Editing a helical minibinder against an archaeal KH domain protein

The target is an archaeal protein containing a K Homology (KH) domain.

Target sequence: MRVERINIPKERIAPAIGAGGEVRERIEGETGVELDFDSETGLVMIKGKEENPVGLMTARDVIKAIGRGFSPEKAFGLFNEEIYLDAIDITRYSGKSKKAKTRLKGRVIGRDGKTRRLIEEYTDTSLSIYGKTVACIGFPEKVQVVREAVHMLLDGAPHSAVYNFLEEKKEEAEKPLELWK

Starting 72-residue binder: MTEVEKNIEMAELAIAEGRHMLATGEATDGEMQSVLNLPKKLRFHGKNSGEDTSEPVADLEEAMAALEEALA

Predicted structure:
Amino acid sequence: MRVERINIPKERIAPAIGAGGEVRERIEGETGVELDFDSETGLVMIKGKEENPVGLMTARDVIKAIGRGFSPEKAFGLFNEEIYLDAIDITRYSGKSKKAKTRLKGRVIGRDGKTRRLIEEYTDTSLSIYGKTVACIGFPEKVQVVREAVHMLLDGAPHSAVYNFLEEKKEEAEKPLELWK
Amino acid sequence: MTEVEKNIEMAELAIAEGRHMLATGEATDGEMQSVLNLPKKLRFHGKNSGEDTSEPVADLEEAMAALEEALA
């Protein structure tokens, strides 16, 4: 029996369990692990057989996604092994300044959530801006596009430059039939 | 133990499980594919973390390629 340990913000423990335990039960059922939550510390223990490393890793990623602010429904996308989770630490750009962190988070979200929504639509990903991270769920090639777009925003690039970059990458990915060259 | 080191250890367990599945013939194609996908995830996370995982991940990918070839 292996035990993986992950800490998430204490306030995310309740979403990770679900109102009647349904989120915990879904994760345990999909992955074959046993989950143990400590609401006072934010510790999550993921217990699984050594023969089930895939289940252990998947459950850890789902819990991590919920801890990064994703709803359980979005985090459940990670049950698909082709779907990846990535997180970018905003403090690498803001340093210790709360004002800078808040401003940079605002750049990624955009007015009325426009920038986040456009990134998600161009790349077919889900984003969560929570605490000190920008997290992304999606196919790995798309997640890397999101990663670059977010880095541009955190570096202060104009939003128009970011949107042009996203459009160029979407067009490159949609070039069909290179296989019949 | 770092998160990267934990992930490498999990991948080693996955390779051992893949060898067991091959020897017994008891796994479904889906179960085997799940095991074979794990090193790709580790390379992705290592790349994005900035840690040099190139040598350990390459060793795992070689073992996984041998498993895939044995299945064909």
């Amino acid at each position: 029996m292996r035990v993986e340990r992950i800490n998430i913000p204490k306030e995310r423990i309740a979403p990770a369990i679900g109102a009647g335990g349904e989120v915990r039960e879904r994760i345990e059922g999909e992955t074959g692990v046993e989950l143990d939550f400590d609401s006072e510390t934010g510790l999550v223990m993921i217990k699984g057989k050594e023969e089930n490393p895939v289940g252990l890793m998947t459950a850890r990623d789902v819990i991590k996604a919920i801890g990064r602010g994703f709803s359980p429904e979005k985090a459940f996308g990670l049950f698909n092994e082709e779907i990846y989770l990535d997180a970018i630490d905003i403090t690498r750009y803001s340093g210790k300044s709360k004002k800078a962190k808040t401003r940079l988070k605002g750049r990624v979200i955009g007015r009325d959530g426009k920038t986040r929504r456009l990134i998600e639509e161009y790349t077919d990903t889900s984003l969560s801006i929570y605490g000190k991270t920008v997290a992304c769920i999606g196919f790995p090639e798309k997640v890397q596009v999101v990663r670059e777009a977010v880095h541009m925003l955190l570096d202060g690039a104009p939003h128009s430059a970011v949107y042009n970059f996203l459009e160029e990458k979407k067009e490159e990915a949609e070039k069909p039939l290179e296989l019949w060259k | 133990m770092t998160e990267v080191e934990k992930n490498i250890e999990m991948a080693e367990l996955a390779i051992a499980e893949g060898r067991h599945m091959l020897a017994t013939g008891e796994a479904t194609d889906g179960e085997m594919q799940s095991v074979l996908n794990l090193p790709k995830k580790l390379r992705f996370h290592g790349k994005n973390s900035g840690e040099d995982t190139s040598e350990p991940v390459a060793d795992l990918e070689e073992a996984m390629a041998a498993l895939e070839e044995a299945l064909a």

The site runs from the target's Arg2 and Glu4, across a helix bearing Pro53, Val54, Leu56 and Met57, to a patch formed by Tyr84, Asp86, Pro140, Val143, Gln144 and Arg147. The binder's first helix covers the Arg2 end, and its second reaches the far patch. All structures and binding effects here come from computation, not experiment.

The first candidate, P39I, is predicted to impair binding. Pro39, in the binder's second helix, has no lasting target contact, and the variant cannot be placed reliably, so contacts offer no explanation.

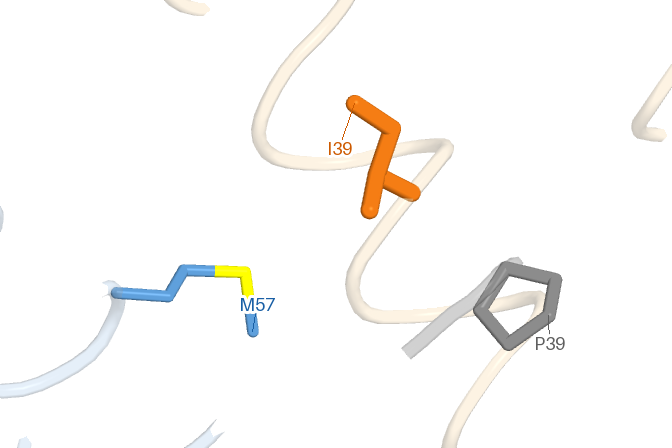
P39I near the target's Met57, with the old side chain gray, the new one orange and target residues blue. Throughout, dashed lines are the polar contacts of just the one model drawn; only those that persist from model to model count as bonds in the text.

P39I+F44W also ranks lower than the start. The binder's Phe44 lies against the far patch, but the variant's position is too uncertain to show what tryptophan does there. Since P39I loses by itself, tryptophan need not be at fault.

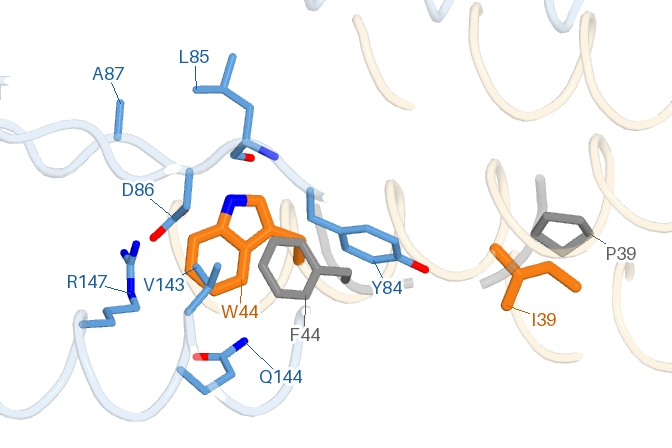
P39I+F44W laid onto the earlier design's pose, with target residues including Tyr84, Val143 and Arg147.

L38G+H45R is predicted to bind more weakly. The binder's Leu38 rests on the target's Met57, which His45 only grazes. No dependable arrangement emerges, but glycine removes a hydrophobic side chain and tends to loosen helices, a plausible cost.

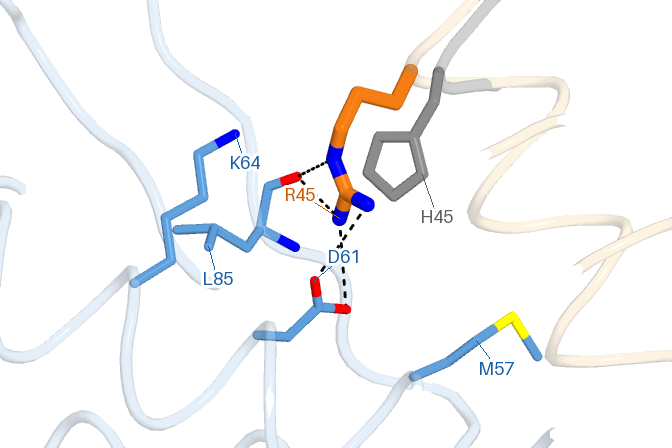
H45R with the target's Met57, Asp61, Lys64 and Leu85.

E9Q+G30A leaves predicted binding essentially unchanged and is not kept. Binder position 9 trades a salt bridge with the target's Arg2 for a hydrogen bond, while position 30 makes no steady contact either way. A neutral polar partner for Arg2 seems adequate.

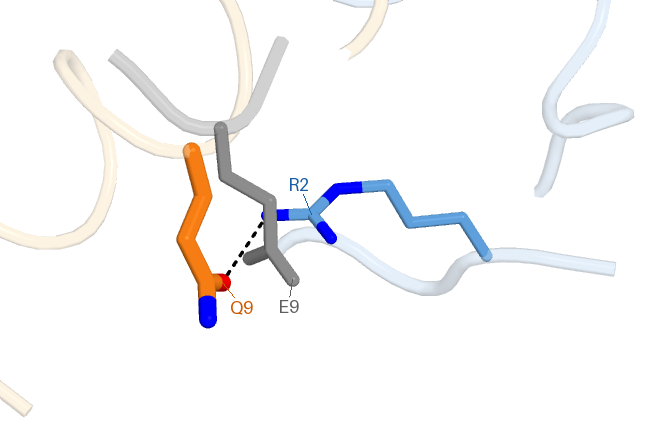
E9Q beside the target's Arg2.

L38Y+K40W ranks below the start. Large aromatics replace the binder's Leu38, over the target's Met57, and Lys40, which just brushes the target's Tyr84. Crowding is possible, but the modelled complex is too uncertain to tell.

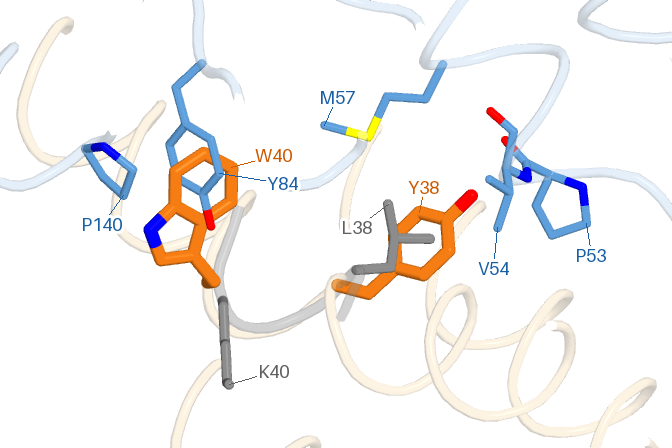
L38Y+K40W laid onto the earlier design's pose, with target residues including Met57 and Tyr84.

D29K+F44W is predicted to improve binding and becomes the running best. Binder position 29 makes no steady contact before or after. Trp44 meets the same target residues as phenylalanine, and its larger ring may fill the patch better, though the edits are not separated. The binder's Lys41 and His45 gain hydrogen bonds to the target backbone, while its Asn48 loses one to the target's Asp86.

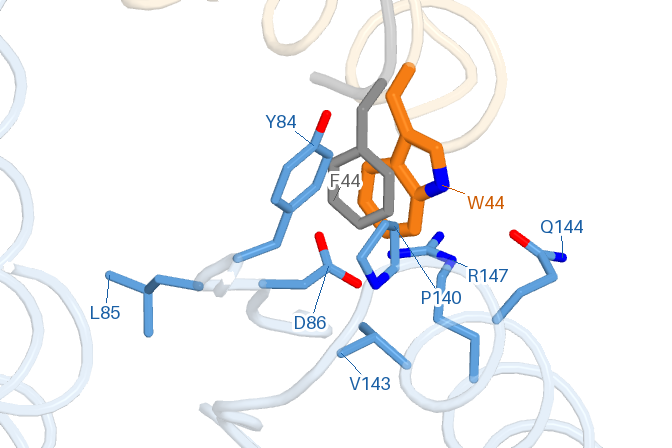
F44W among the target's Tyr84, Asp86, Pro140, Val143, Gln144 and Arg147.

N7Y+M10F+S34W ranks higher again, and all three edits carry forward. The binder's Asn7 had hydrogen bonded to the target's Arg60, whereas Tyr7 lies against Met57 and bonds to Asp61. Phe10 keeps the target's Glu4 and Leu56, exchanging Pro53 for Met57 and Arg60. Trp34 gives up a hydrogen bond to the target's Glu81 to cover Pro53 and Val54. Extra buried surface may help, but no single edit can be credited.

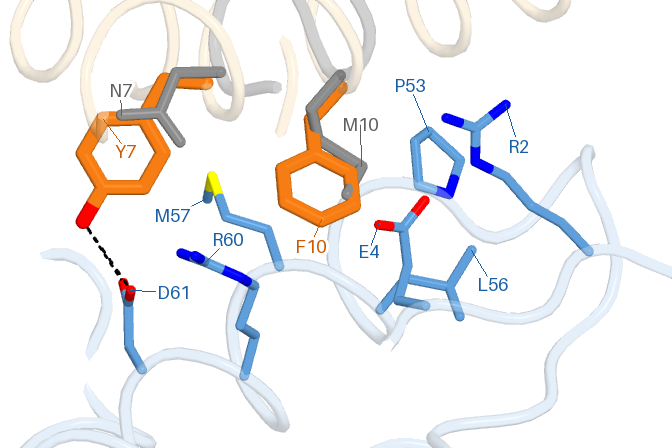
N7Y+M10F with target residues including Glu4, Leu56, Met57, Arg60 and Asp61.

The reversion W34S is predicted to bind more tightly and becomes the running best. The binder's Ser34 recovers its hydrogen bond to the target's Glu81, Leu38 regains the target's Pro53, and Lys41 bonds again to the backbone of the target's Ile83. Tryptophan was apparently a burden on the previous winner, perhaps keeping the second helix from seating closely.

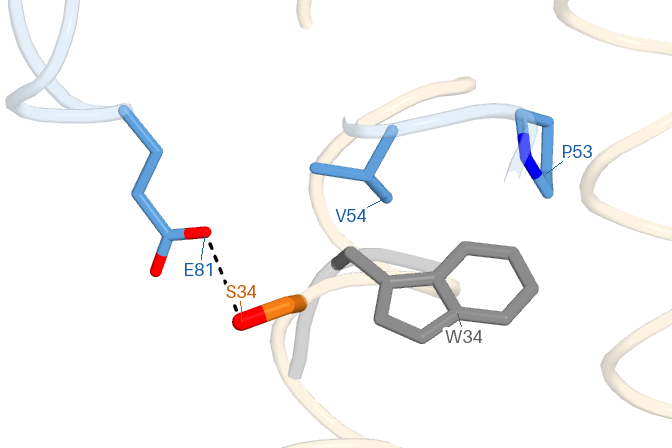
W34S with the target's Pro53, Val54 and Glu81.

K6S+N37K is predicted to impair binding. The binder's Lys6 forms a salt bridge with the target's Glu4, though close to the like charge of Arg2; serine instead hydrogen bonds to Arg60. At binder position 37, lysine replaces a hydrogen bond to the target's Glu81 with salt bridges to Glu81 and Glu82. These look favorable, so the contacts do not readily explain the loss.

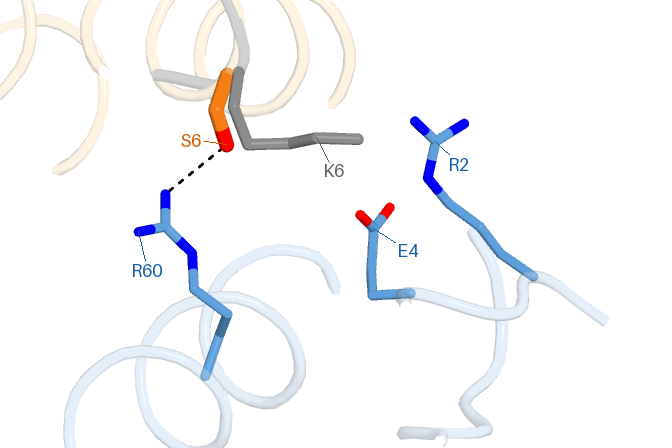
K6S with the target's Arg2, Glu4 and Arg60.

K40E+W44Y ranks far lower than the running best, and the variant finds no trustworthy placement. It reverses a binder charge beside the target's Tyr84 and shrinks the ring covering the far patch. Either change could be responsible.

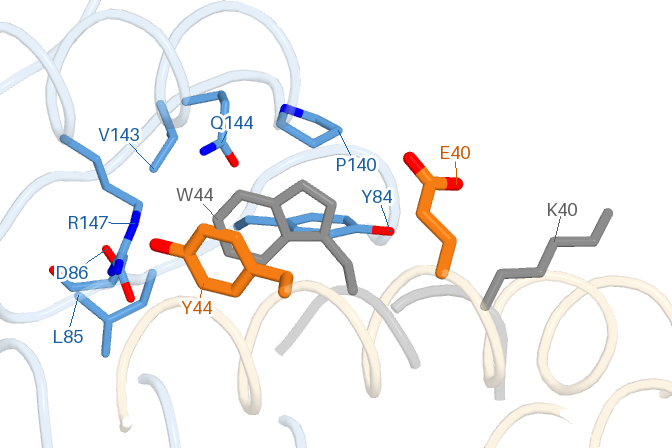
K40E+W44Y laid onto the earlier design's pose, with target residues including Tyr84, Pro140 and Val143.

F10M+P39I is predicted to improve binding greatly, and both edits are kept. The binder's Met10 retains the target's Glu4, Leu56 and Met57 while releasing Arg60, and Leu13 gains the target's Glu50. The binder's Lys6 trades its charged neighbors for a hydrogen bond to the backbone of the target's Arg5. Ile39 makes no steady contact. Removing proline may regularize the helix, but P39I hurt the starting design, so any benefit would depend on context, and flexible methionine may account for the gain.

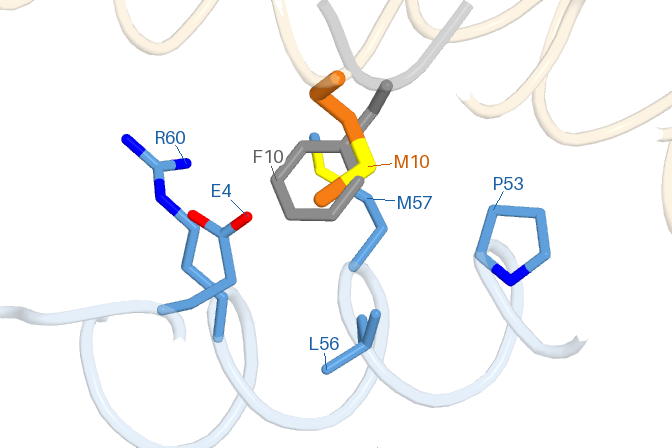
F10M with the target's Glu4, Pro53, Leu56, Met57 and Arg60.

L13F+V35A is predicted to bind more weakly. The binder's Phe13 keeps the target's Arg2 and Pro53, loses Glu50 and adds Glu51, Asn52 and Leu56. Position 35 only skims the target's Val54 either way. Touching more residues need not mean a better fit, though the cause here is unclear.

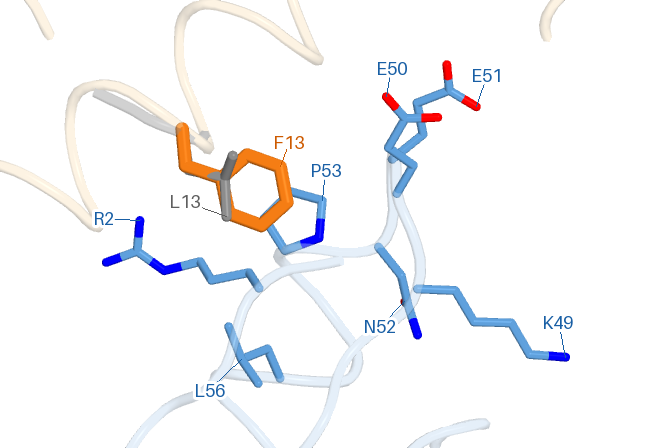
L13F with the target's Arg2, Leu56 and the stretch from Lys49 to Pro53.

L38F+N48Q ranks far lower. The binder's Phe38 meets the target's Pro53, Val54 and Met57, as leucine does, and Gln48 still hydrogen bonds to Gln144 and Arg147. However, the binder's Leu13 loses Pro53, Ser34 loses Val54, and Trp44 loses its hydrogen bond to Gln144. The larger side chains may push neighbors out of place.

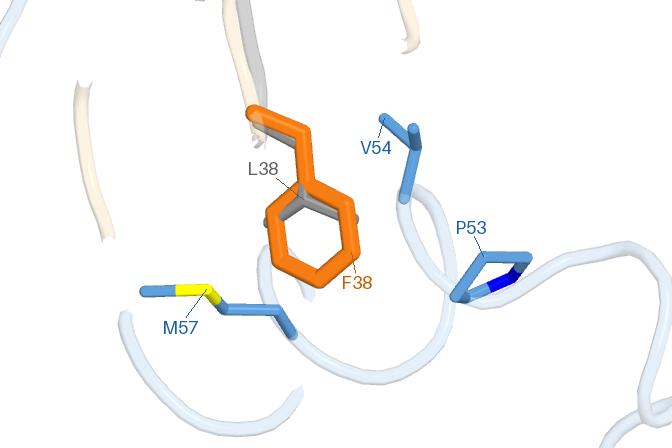
L38F over the target's Pro53, Val54 and Met57.

S34K+L38P is predicted to impair binding severely. The binder's Ser34 touches the target's Val54 and hydrogen bonds to Glu81, but lysine scarcely reaches either, despite its complementary charge. Pro38 loses the target's Pro53 and, lacking a backbone NH, probably distorts the helix.

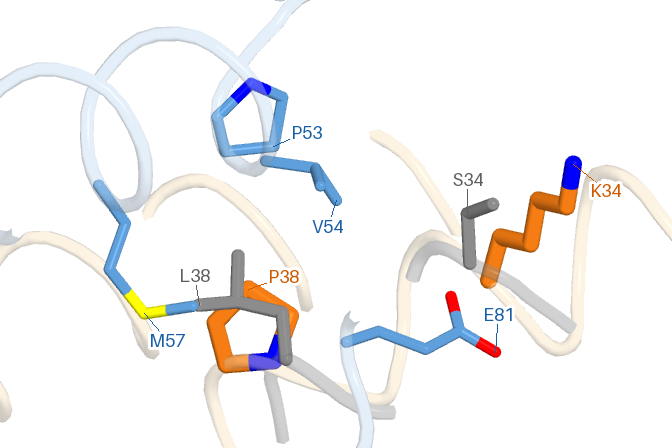
S34K+L38P with the target's Pro53, Val54, Met57 and Glu81.

E17D+W44Y also ranks far lower. The binder's shorter Asp17 keeps the target's Pro53 but loses Glu51. Tyr44 hydrogen bonds to the target's Asp86 and Gln144, yet no longer covers Pro140, Val143 or Arg147. Both candidates with Tyr44 fare poorly, suggesting that broad coverage matters here, although neither isolates the edit.

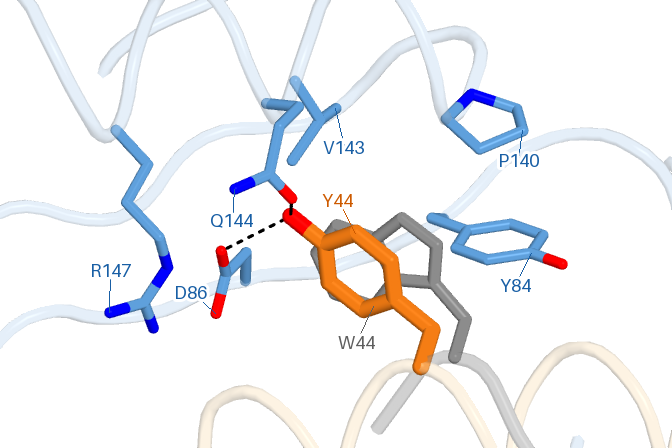
W44Y with the target's Tyr84, Asp86, Pro140, Val143, Gln144 and Arg147.

The overall best carries N7Y+D29K+P39I+F44W. It ranks far higher than the start, and its interface is predicted with confidence.

Final sequence: MTEVEKYIEMAELAIAEGRHMLATGEATKGEMQSVLNLIKKLRWHGKNSGEDTSEPVADLEEAMAALEEALA

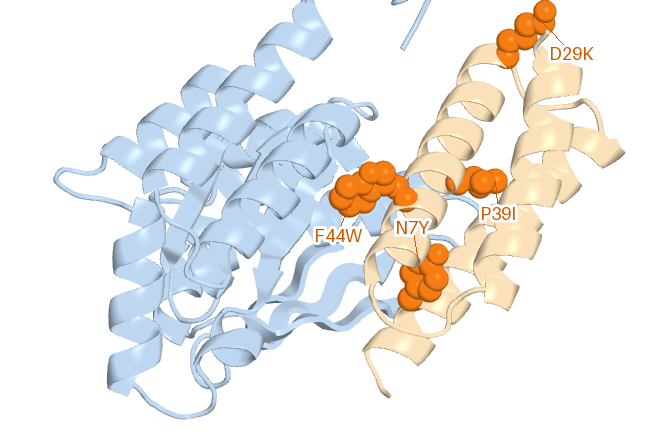
The final complex, with the target pale blue, the binder pale orange and side chains that differ from the start as orange spheres.

Against this target, the predictions favor medium-sized hydrophobic side chains at binder positions 10, 13 and 38, here methionine and leucines, over the target's Pro53-to-Met57 helix. At the far patch they favor tryptophan at 44, with Asn48 beside it bonding to the target's Gln144 and Arg147. The binder's small, polar Ser34 and Asn37 suit the target's Glu81, Lys41 engages the target backbone at Ile83, and position 9 offers a polar partner to the target's Arg2. The retained Tyr7, Lys29 and Ile39 make no steady contact in the final model, so their roles remain uncertain.

The predictions disfavor bulk at binder position 34, tyrosine at 44, and glycine, proline or aromatics at 38. Of these, only tryptophan at 34 is isolated by a single edit; the rest are inferred from combinations.